Reading a nanobody interface, mutation by mutation

The starting design is a 118-residue nanobody that sits against the Microbacterium UPF0225 protein SAMN05880545_1605 using all three of its binding loops, the CDRs. The structures and binding outcomes here all come from computation, not measurement.

Target: MSFGAAAARSGPRDDSACPCGSGASFGGCCGPLLRGAAAPTAERLMRSRYTAFAVGDAAYLSATWHPRTRPDDLELDPALTWTGLEIVATEAGGADEASGVVEFRAHWREGGTRGRLHERSRFARVRGRWHYLDGETS

Starting design: EVQLVESGGGLVQPGGSLRLSCAASGFTFRKYSMSWVRQAPGKGLEWIGRINSNGGEAYNPSLKSLVTISRDNSKNTLYLQMNSLRAEDTATYYCARTIGLFDSFGYWGQGTTVTVSS

The two are predicted to dock like this:
Amino acid sequence: MSFGAAAARSGPRDDSACPCGSGASFGGCCGPLLRGAAAPTAERLMRSRYTAFAVGDAAYLSATWHPRTRPDDLELDPALTWTGLEIVATEAGGADEASGVVEFRAHWREGGTRGRLHERSRFARVRGRWHYLDGETS
Amino acid sequence: EVQLVESGGGLVQPGGSLRLSCAASGFTFRKYSMSWVRQAPGKGLEWIGRINSNGGEAYNPSLKSLVTISRDNSKNTLYLQMNSLRAEDTATYYCARTIGLFDSFGYWGQGTTVTVSS
Repeated sequence: MSFGAAAARSGPRDDSACPCGSGASFGGCCGPLLRGAAAPTAERLMRSRYTAFAVGDAAYLSATWHPRTRPDDLELDPALTWTGLEIVATEAGGADEASGVVEFRAHWREGGTRGRLHERSRFARVRGRWHYLDGETS
Repeated sequence: EVQLVESGGGLVQPGGSLRLSCAASGFTFRKYSMSWVRQAPGKGLEWIGRINSNGGEAYNPSLKSLVTISRDNSKNTLYLQMNSLRAEDTATYYCARTIGLFDSFGYWGQGTTVTVSS
């Protein structure tokens, strides 16, 4: 299944609350990153990837995946609605660092069913930009 | 309601083979990526592999030579073939509907236990 350019432009408005739950607006948080700006930290990249997942932006997810671990045929679950993100902990991943870990919980629903993803995700820079490497789910 | 029910576990001798099944219901099975994961006693979850809606397969590199995942969309069933089993393959095995973010899973079953005993 493929989507046209019009579908990509139907994301959140810049003045709406960012889906990642940071408390900032989309335009002040994940919006610029989804549009090509570099994430300053691993946590900011993680938040942007959550937002991309919530809005169905598979291209952004693939582009921010470390080339060594990127799957060939990324396929998002079309039925889930993502309902929240909690950052549990971070280890390194700051602006001056080359690697980092972000542990998070992400919440979803499908109809009346609710669920939770808990992952400890690793990140590394590729030519100065943060990328997702892999994670451990629990 | 989404349901995933694993079966086919049991006791097997080292070097043996086993095929696990996962019956899926409550969703249009052929449209979703499906995964197998396992959890050895006292350990974390270990991703085994995934099969996409179009049949594309991906595997944990450390397990790639020992396992094969397949699906039968006409029966809404996911399979895991395991060969040359060893004691370290003792675990509860789960099937899961893949969320698409790597080893992450939204729905998963209650699991089926495989014990490899020498």

Numbering runs sequentially along each chain, without an antibody scheme. CDR1 and CDR2 meet an acidic target loop spanning D73 to A79. In CDR3, R97 forms salt bridges with target D77 and E110, while I99, L101 and Y107 rest on target W82, F53 and W108, respectively. This design is the current lead as the rounds begin.

Problem. In what direction, if any, would I99L/L101Y/G106A in CDR3 move predicted binding?

Solution. Upward, and this becomes the current lead. L99 keeps target W82 and trades L80 for L117. Y101 keeps target F53, adds W65 and hydrogen-bonds to E119, while A106 puts a methyl group against target L80 and W108. Fuller coverage of this largely hydrophobic surface may help, though no single mutation can be credited.

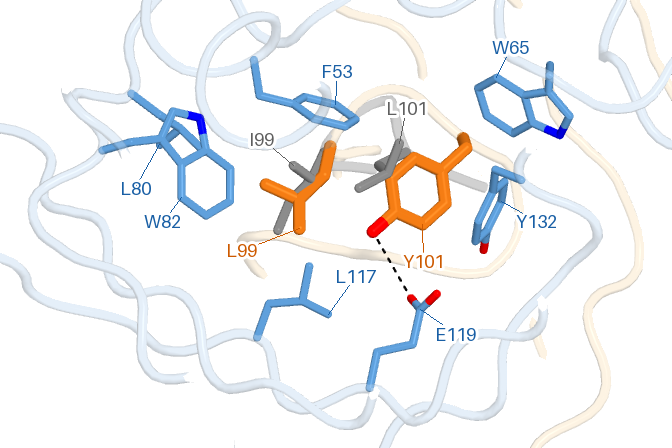
I99L/L101Y, with old side chains gray, new ones orange, and target residues including F53, W82 and E119 blue. Each close-up shows one of several predicted models, with close polar atoms joined by dashes; the text goes by what most predictions agree on, which may be fewer bonds.

Problem. Does Y32M/G56L/G100H, one mutation in each CDR, strengthen predicted binding?

Solution. Yes, and all three carry forward. M32 touches only target P78, where tyrosine spanned D77 to A79. Both glycines scarcely reached the target, but L56 now lies against its D73, and H100 against D73 and L74. Binder R50 also gains a salt bridge to D73. Together, the mutations plausibly hold the acidic loop better.

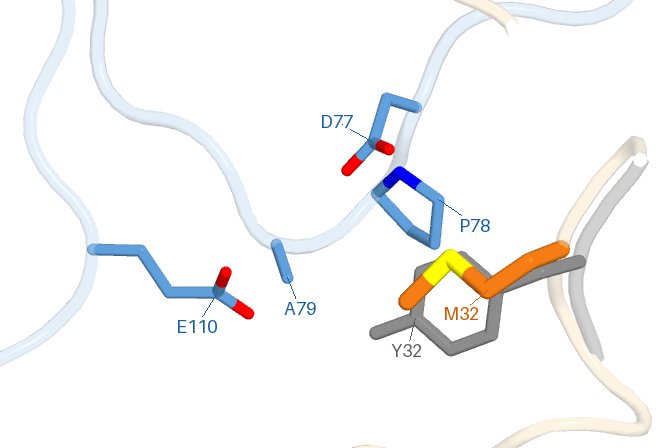
Y32M beside target D77, P78 and A79.

Problem. Does S33W/L56N/H100L, spread across the three CDRs, tighten or loosen the modelled complex?

Solution. It loosens it greatly, and the current lead stands. The variant cannot be placed reliably, so its contacts are unknown. Tryptophan may crowd the spot where serine grazed target E75, and the other mutations replace both side chains newly resting on target D73.

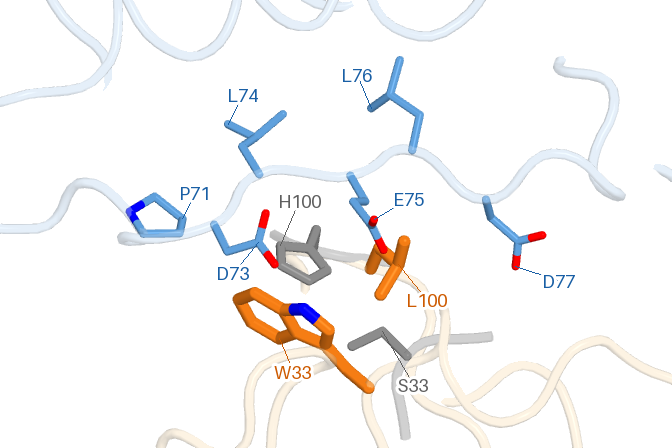
H100L and S33W near target D73, L74 and E75.

Problem. What is the call on M32Y alone in CDR1: keep, cut or indifferent?

Solution. Cut; predicted binding worsens. Tyrosine regains target D77 and A79 alongside P78, and the backbone of binder S33 gains a hydrogen bond to target E75. Methionine is favored despite touching less, a preference the contacts do not explain.

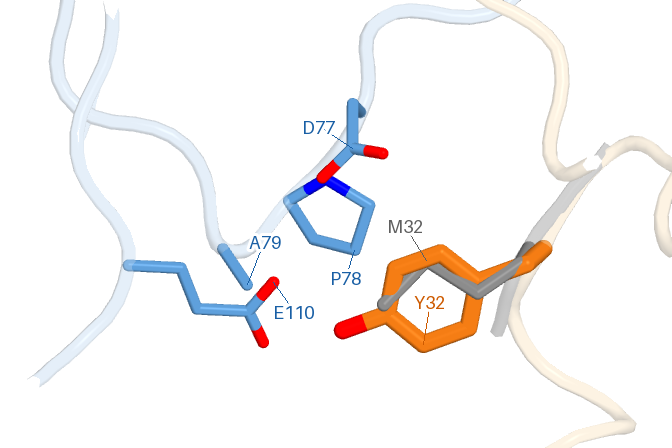
M32Y beside target D77, P78 and A79.

Problem. How does N52Y/R97H/A106I, in CDR2 and CDR3, alter recognition of the target?

Solution. Predicted recognition worsens sharply, with no trustworthy pose. Histidine, shorter than arginine and mostly neutral, probably cannot maintain the salt bridges to target D77 and E110. Added bulk at binder 52, near target D73, and at binder 106, against target W108, could also interfere.

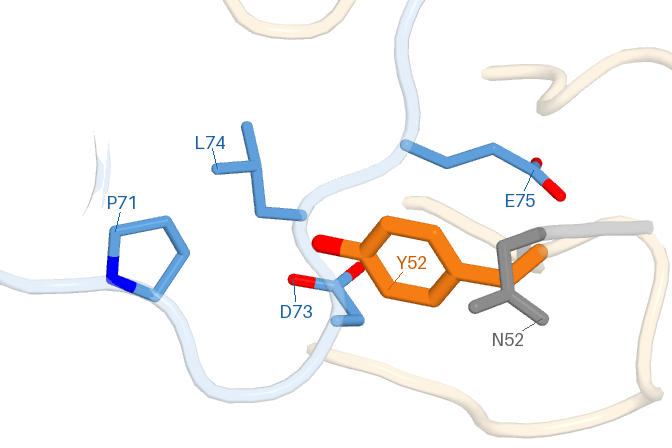
N52Y laid onto the earlier design's pose, near target D73, L74 and E75.

Problem. Which way, if any, would D103P in CDR3 move computed binding?

Solution. Far downward. The backbone hydrogen bond from D103 to target T137 disappears, leaving proline only brushing G135 and T137. Binder Y101 gains target P71, but binder Y107 loses its packing against target E110. Proline restricts the backbone, so it may distort CDR3 beyond its own position.

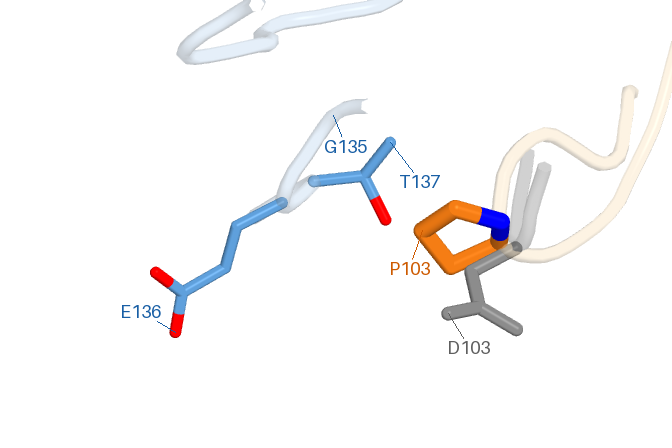
D103P beside target G135, E136 and T137.

Problem. Is M32Y/L56N/S104R, again one mutation per CDR, expected to strengthen binding?

Solution. No, predicted binding weakens. Where serine hardly touched, R104 forms a salt bridge with target E119 and hydrogen bonds to Y132 and the G135 backbone. N56 swaps packing on target D73 for a hydrogen bond, and Y32 again spans target D77 to A79. These attractive contacts do not explain the loss, although M32Y is already unfavorable alone.

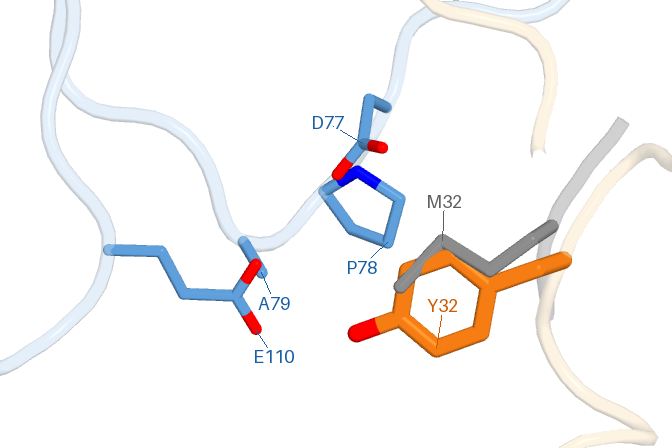
M32Y with target D77, P78, A79 and E110.

Problem. In the model, does A58Y/H100L/Y107A, in CDR2 and CDR3, tighten or loosen the complex?

Solution. It loosens it severely, and no dependable arrangement emerges. Alanine lacks the ring that lay on target W108, E110 and T113, and the hydroxyl that bonded to E110. That loss is a plausible cause, but it cannot be separated from the two mutations beside target D73.

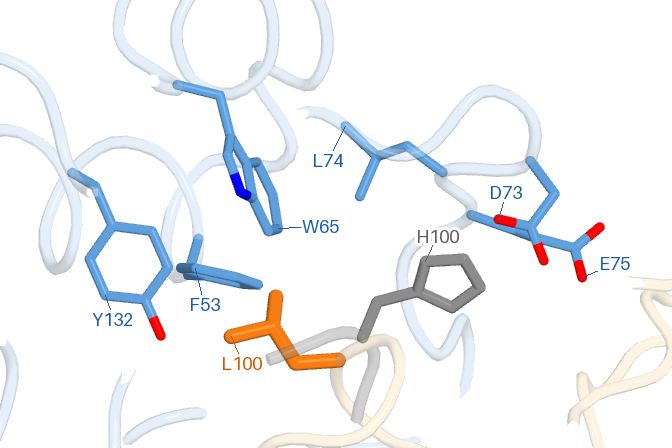
H100L laid onto the earlier design's pose, near target D73, L74 and E75.

Problem. Keep, cut or indifferent: what about Y101L in CDR3?

Solution. Indifferent; predicted binding is about flat, so the current lead retains tyrosine. Both side chains meet target F53, with leucine exchanging E119 and Y132 for W82 and L117. Neighboring binder F102 picks up target M46 and Y132. This patch apparently accepts either aromatic or aliphatic packing.

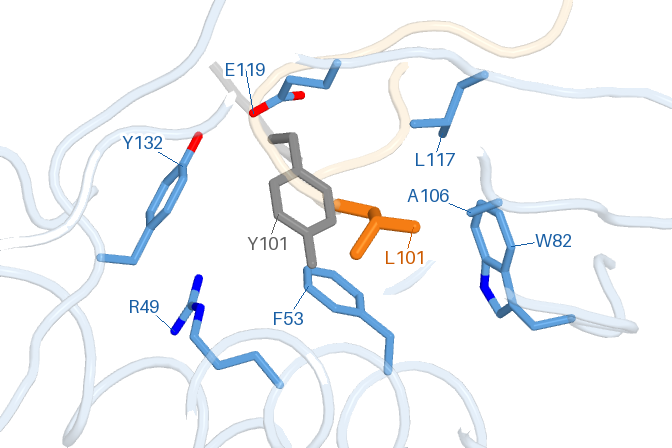
Y101L among target F53, W82, L117, E119 and Y132.

Problem. How does M32Y/A58E/H100Q, involving every CDR, alter modelled recognition?

Solution. Recognition becomes much worse. E58 hydrogen-bonds to the backbone of target D72 but brings two negative charges together. Q100 gives up histidine's packing on target D73 and L74 for a hydrogen bond to the E75 backbone. Repulsion and lost packing may compound the cost of Y32.

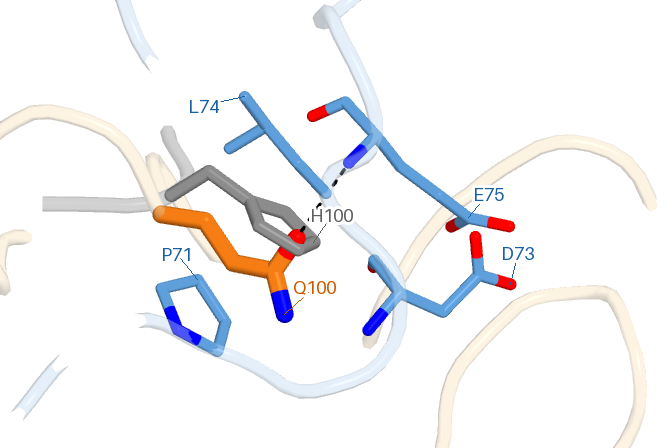
H100Q beside target P71, D73, L74 and E75.

Problem. In what direction, if any, would T98E in CDR3 move predicted binding?

Solution. Upward, so E98 joins the current lead. Like threonine, it only grazes target D77. Elsewhere, binder S33 gains a hydrogen bond to target E75, and binder L99 settles against target D77. The benefit seems indirect, perhaps through the positioning of the binding loops.

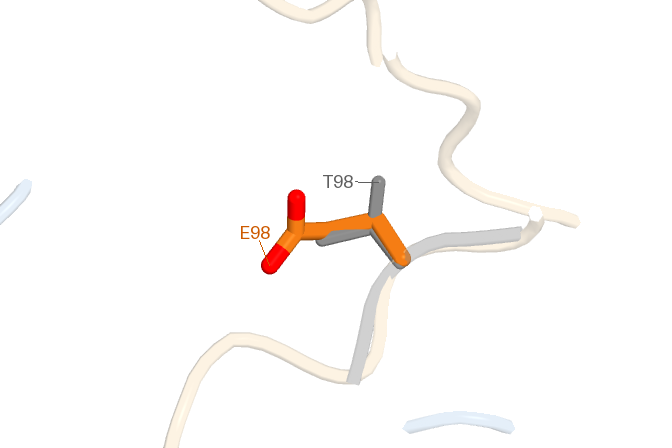
T98E, with no target residue close enough to be drawn.

Problem. Does K31L/A58E/S104Q, distributed over the three CDRs, strengthen computed binding?

Solution. No, it becomes far weaker, and the binder's placement is uncertain. Previously K31 skimmed target E75 and P78, A58 skimmed target D73, and S104 rested on target L117. Removing a positive charge and adding a negative one beside the acidic loop may be responsible.

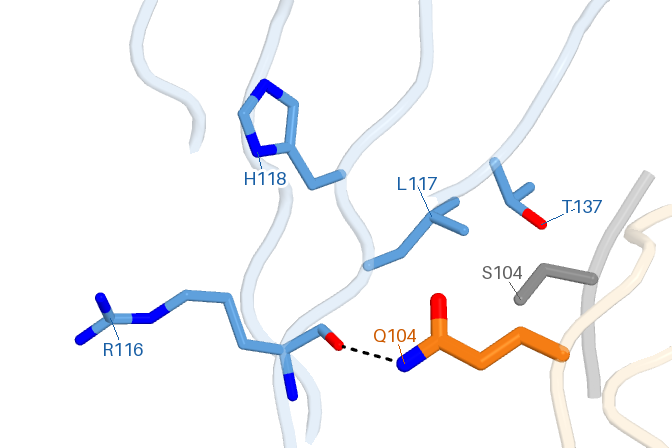
S104Q near target R116, L117, H118 and T137.

Problem. Does K31L/H100Q/S104Q, in CDR1 and CDR3, tighten or loosen the modelled complex?

Solution. It loosens it. In the current lead, H100 hydrogen-bonds to target D73 and the backbones of D73 and E75, whereas Q100 merely leans on target L76. Q104 keeps target L117 and adds a hydrogen bond to the R116 backbone, while L31 remains peripheral. Losing the histidine network may outweigh that gain.

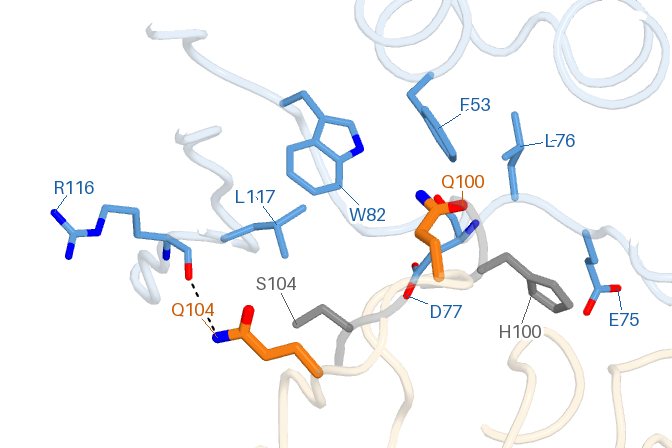
H100Q/S104Q with target E75, L76, R116 and L117.

Problem. What is the call on D103P with E98 now in place: keep, cut or indifferent?

Solution. Cut; predicted binding worsens. Here aspartate and proline alike only brush target T137, so a lost bond there cannot be the reason. Despite some new packing elsewhere, binder L99 leaves target D77, and binder H100 loses packing and a hydrogen bond with target D73. This again suggests a reshaped CDR3.

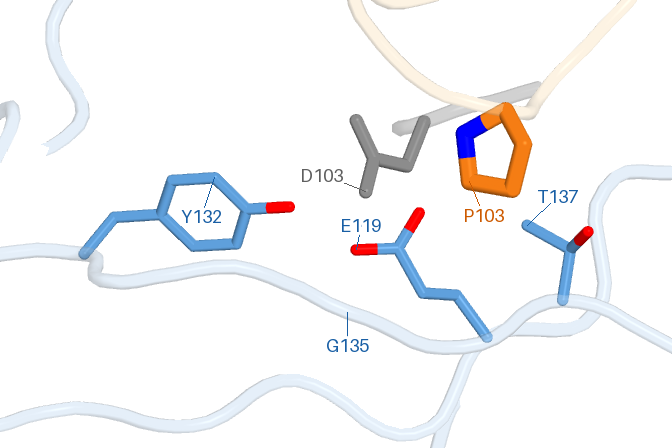
D103P near target E119, Y132, G135 and T137.

Problem. How does K31L/M32Y/D103P, in CDR1 and CDR3, alter recognition of the target?

Solution. Predicted recognition worsens greatly. L31 makes no lasting contact, Y32 adds target D77, and P103 forms a backbone hydrogen bond to target T137. Yet binder L99 and H100 suffer the same losses as in the previous round. Two individually unfavorable mutations probably add their costs.

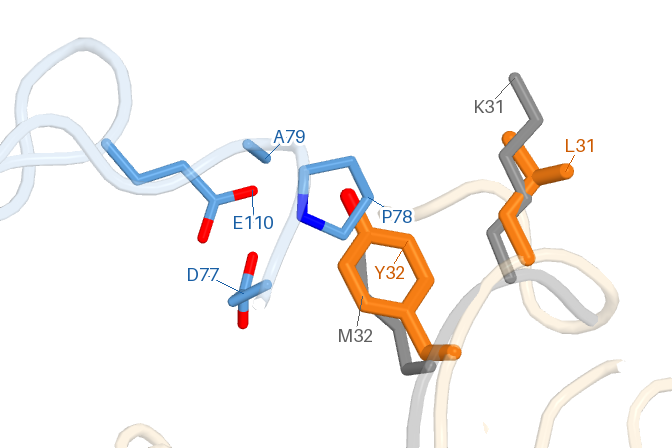
M32Y and K31L near target D77, P78 and A79.

The best design overall carries Y32M/G56L/T98E/I99L/G100H/L101Y/G106A. It is predicted to bind far better than the starting design, with moderate confidence in its interface.

Final design: EVQLVESGGGLVQPGGSLRLSCAASGFTFRKMSMSWVRQAPGKGLEWIGRINSNGLEAYNPSLKSLVTISRDNSKNTLYLQMNSLRAEDTATYYCARELHYFDSFAYWGQGTTVTVSS

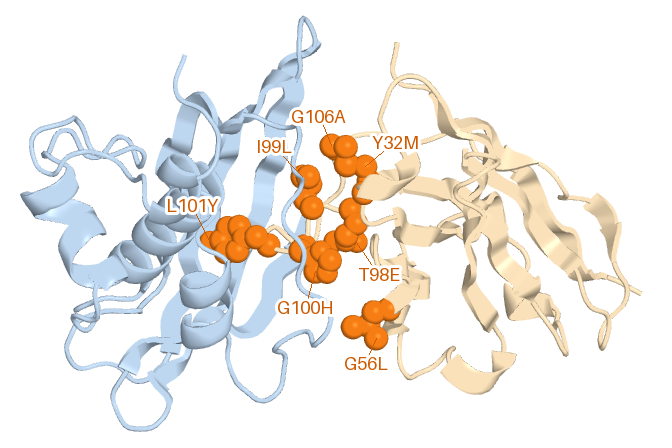
The final complex, with the target pale blue, the binder pale orange, and side chains that differ from the start as orange spheres.

What does this target want from a binder? Along its acidic loop, the predictions favor positive charges and hydrogen-bond donors: binder R50, N52 and H100 at target D73, small polar S33 and S53 at target E75, and R97 bridging target D77 and E110. Binder M32 and L56 add nonpolar packing against that loop.

On the target's aromatic surface, they favor hydrophobic CDR3 side chains: L99 at target W82, tyrosine or leucine at 101 against target F53, F102 at target F104, and small A106 with aromatic Y107 at target W108. Glutamate at binder 98 is favored despite little direct contact.

In the binder, the predictions disfavor proline at 103 and tyrosine at 32, each tested alone. Glutamate at 58 and replacements of R97, H100 or Y107 also look best avoided, though that evidence comes only from combined mutations.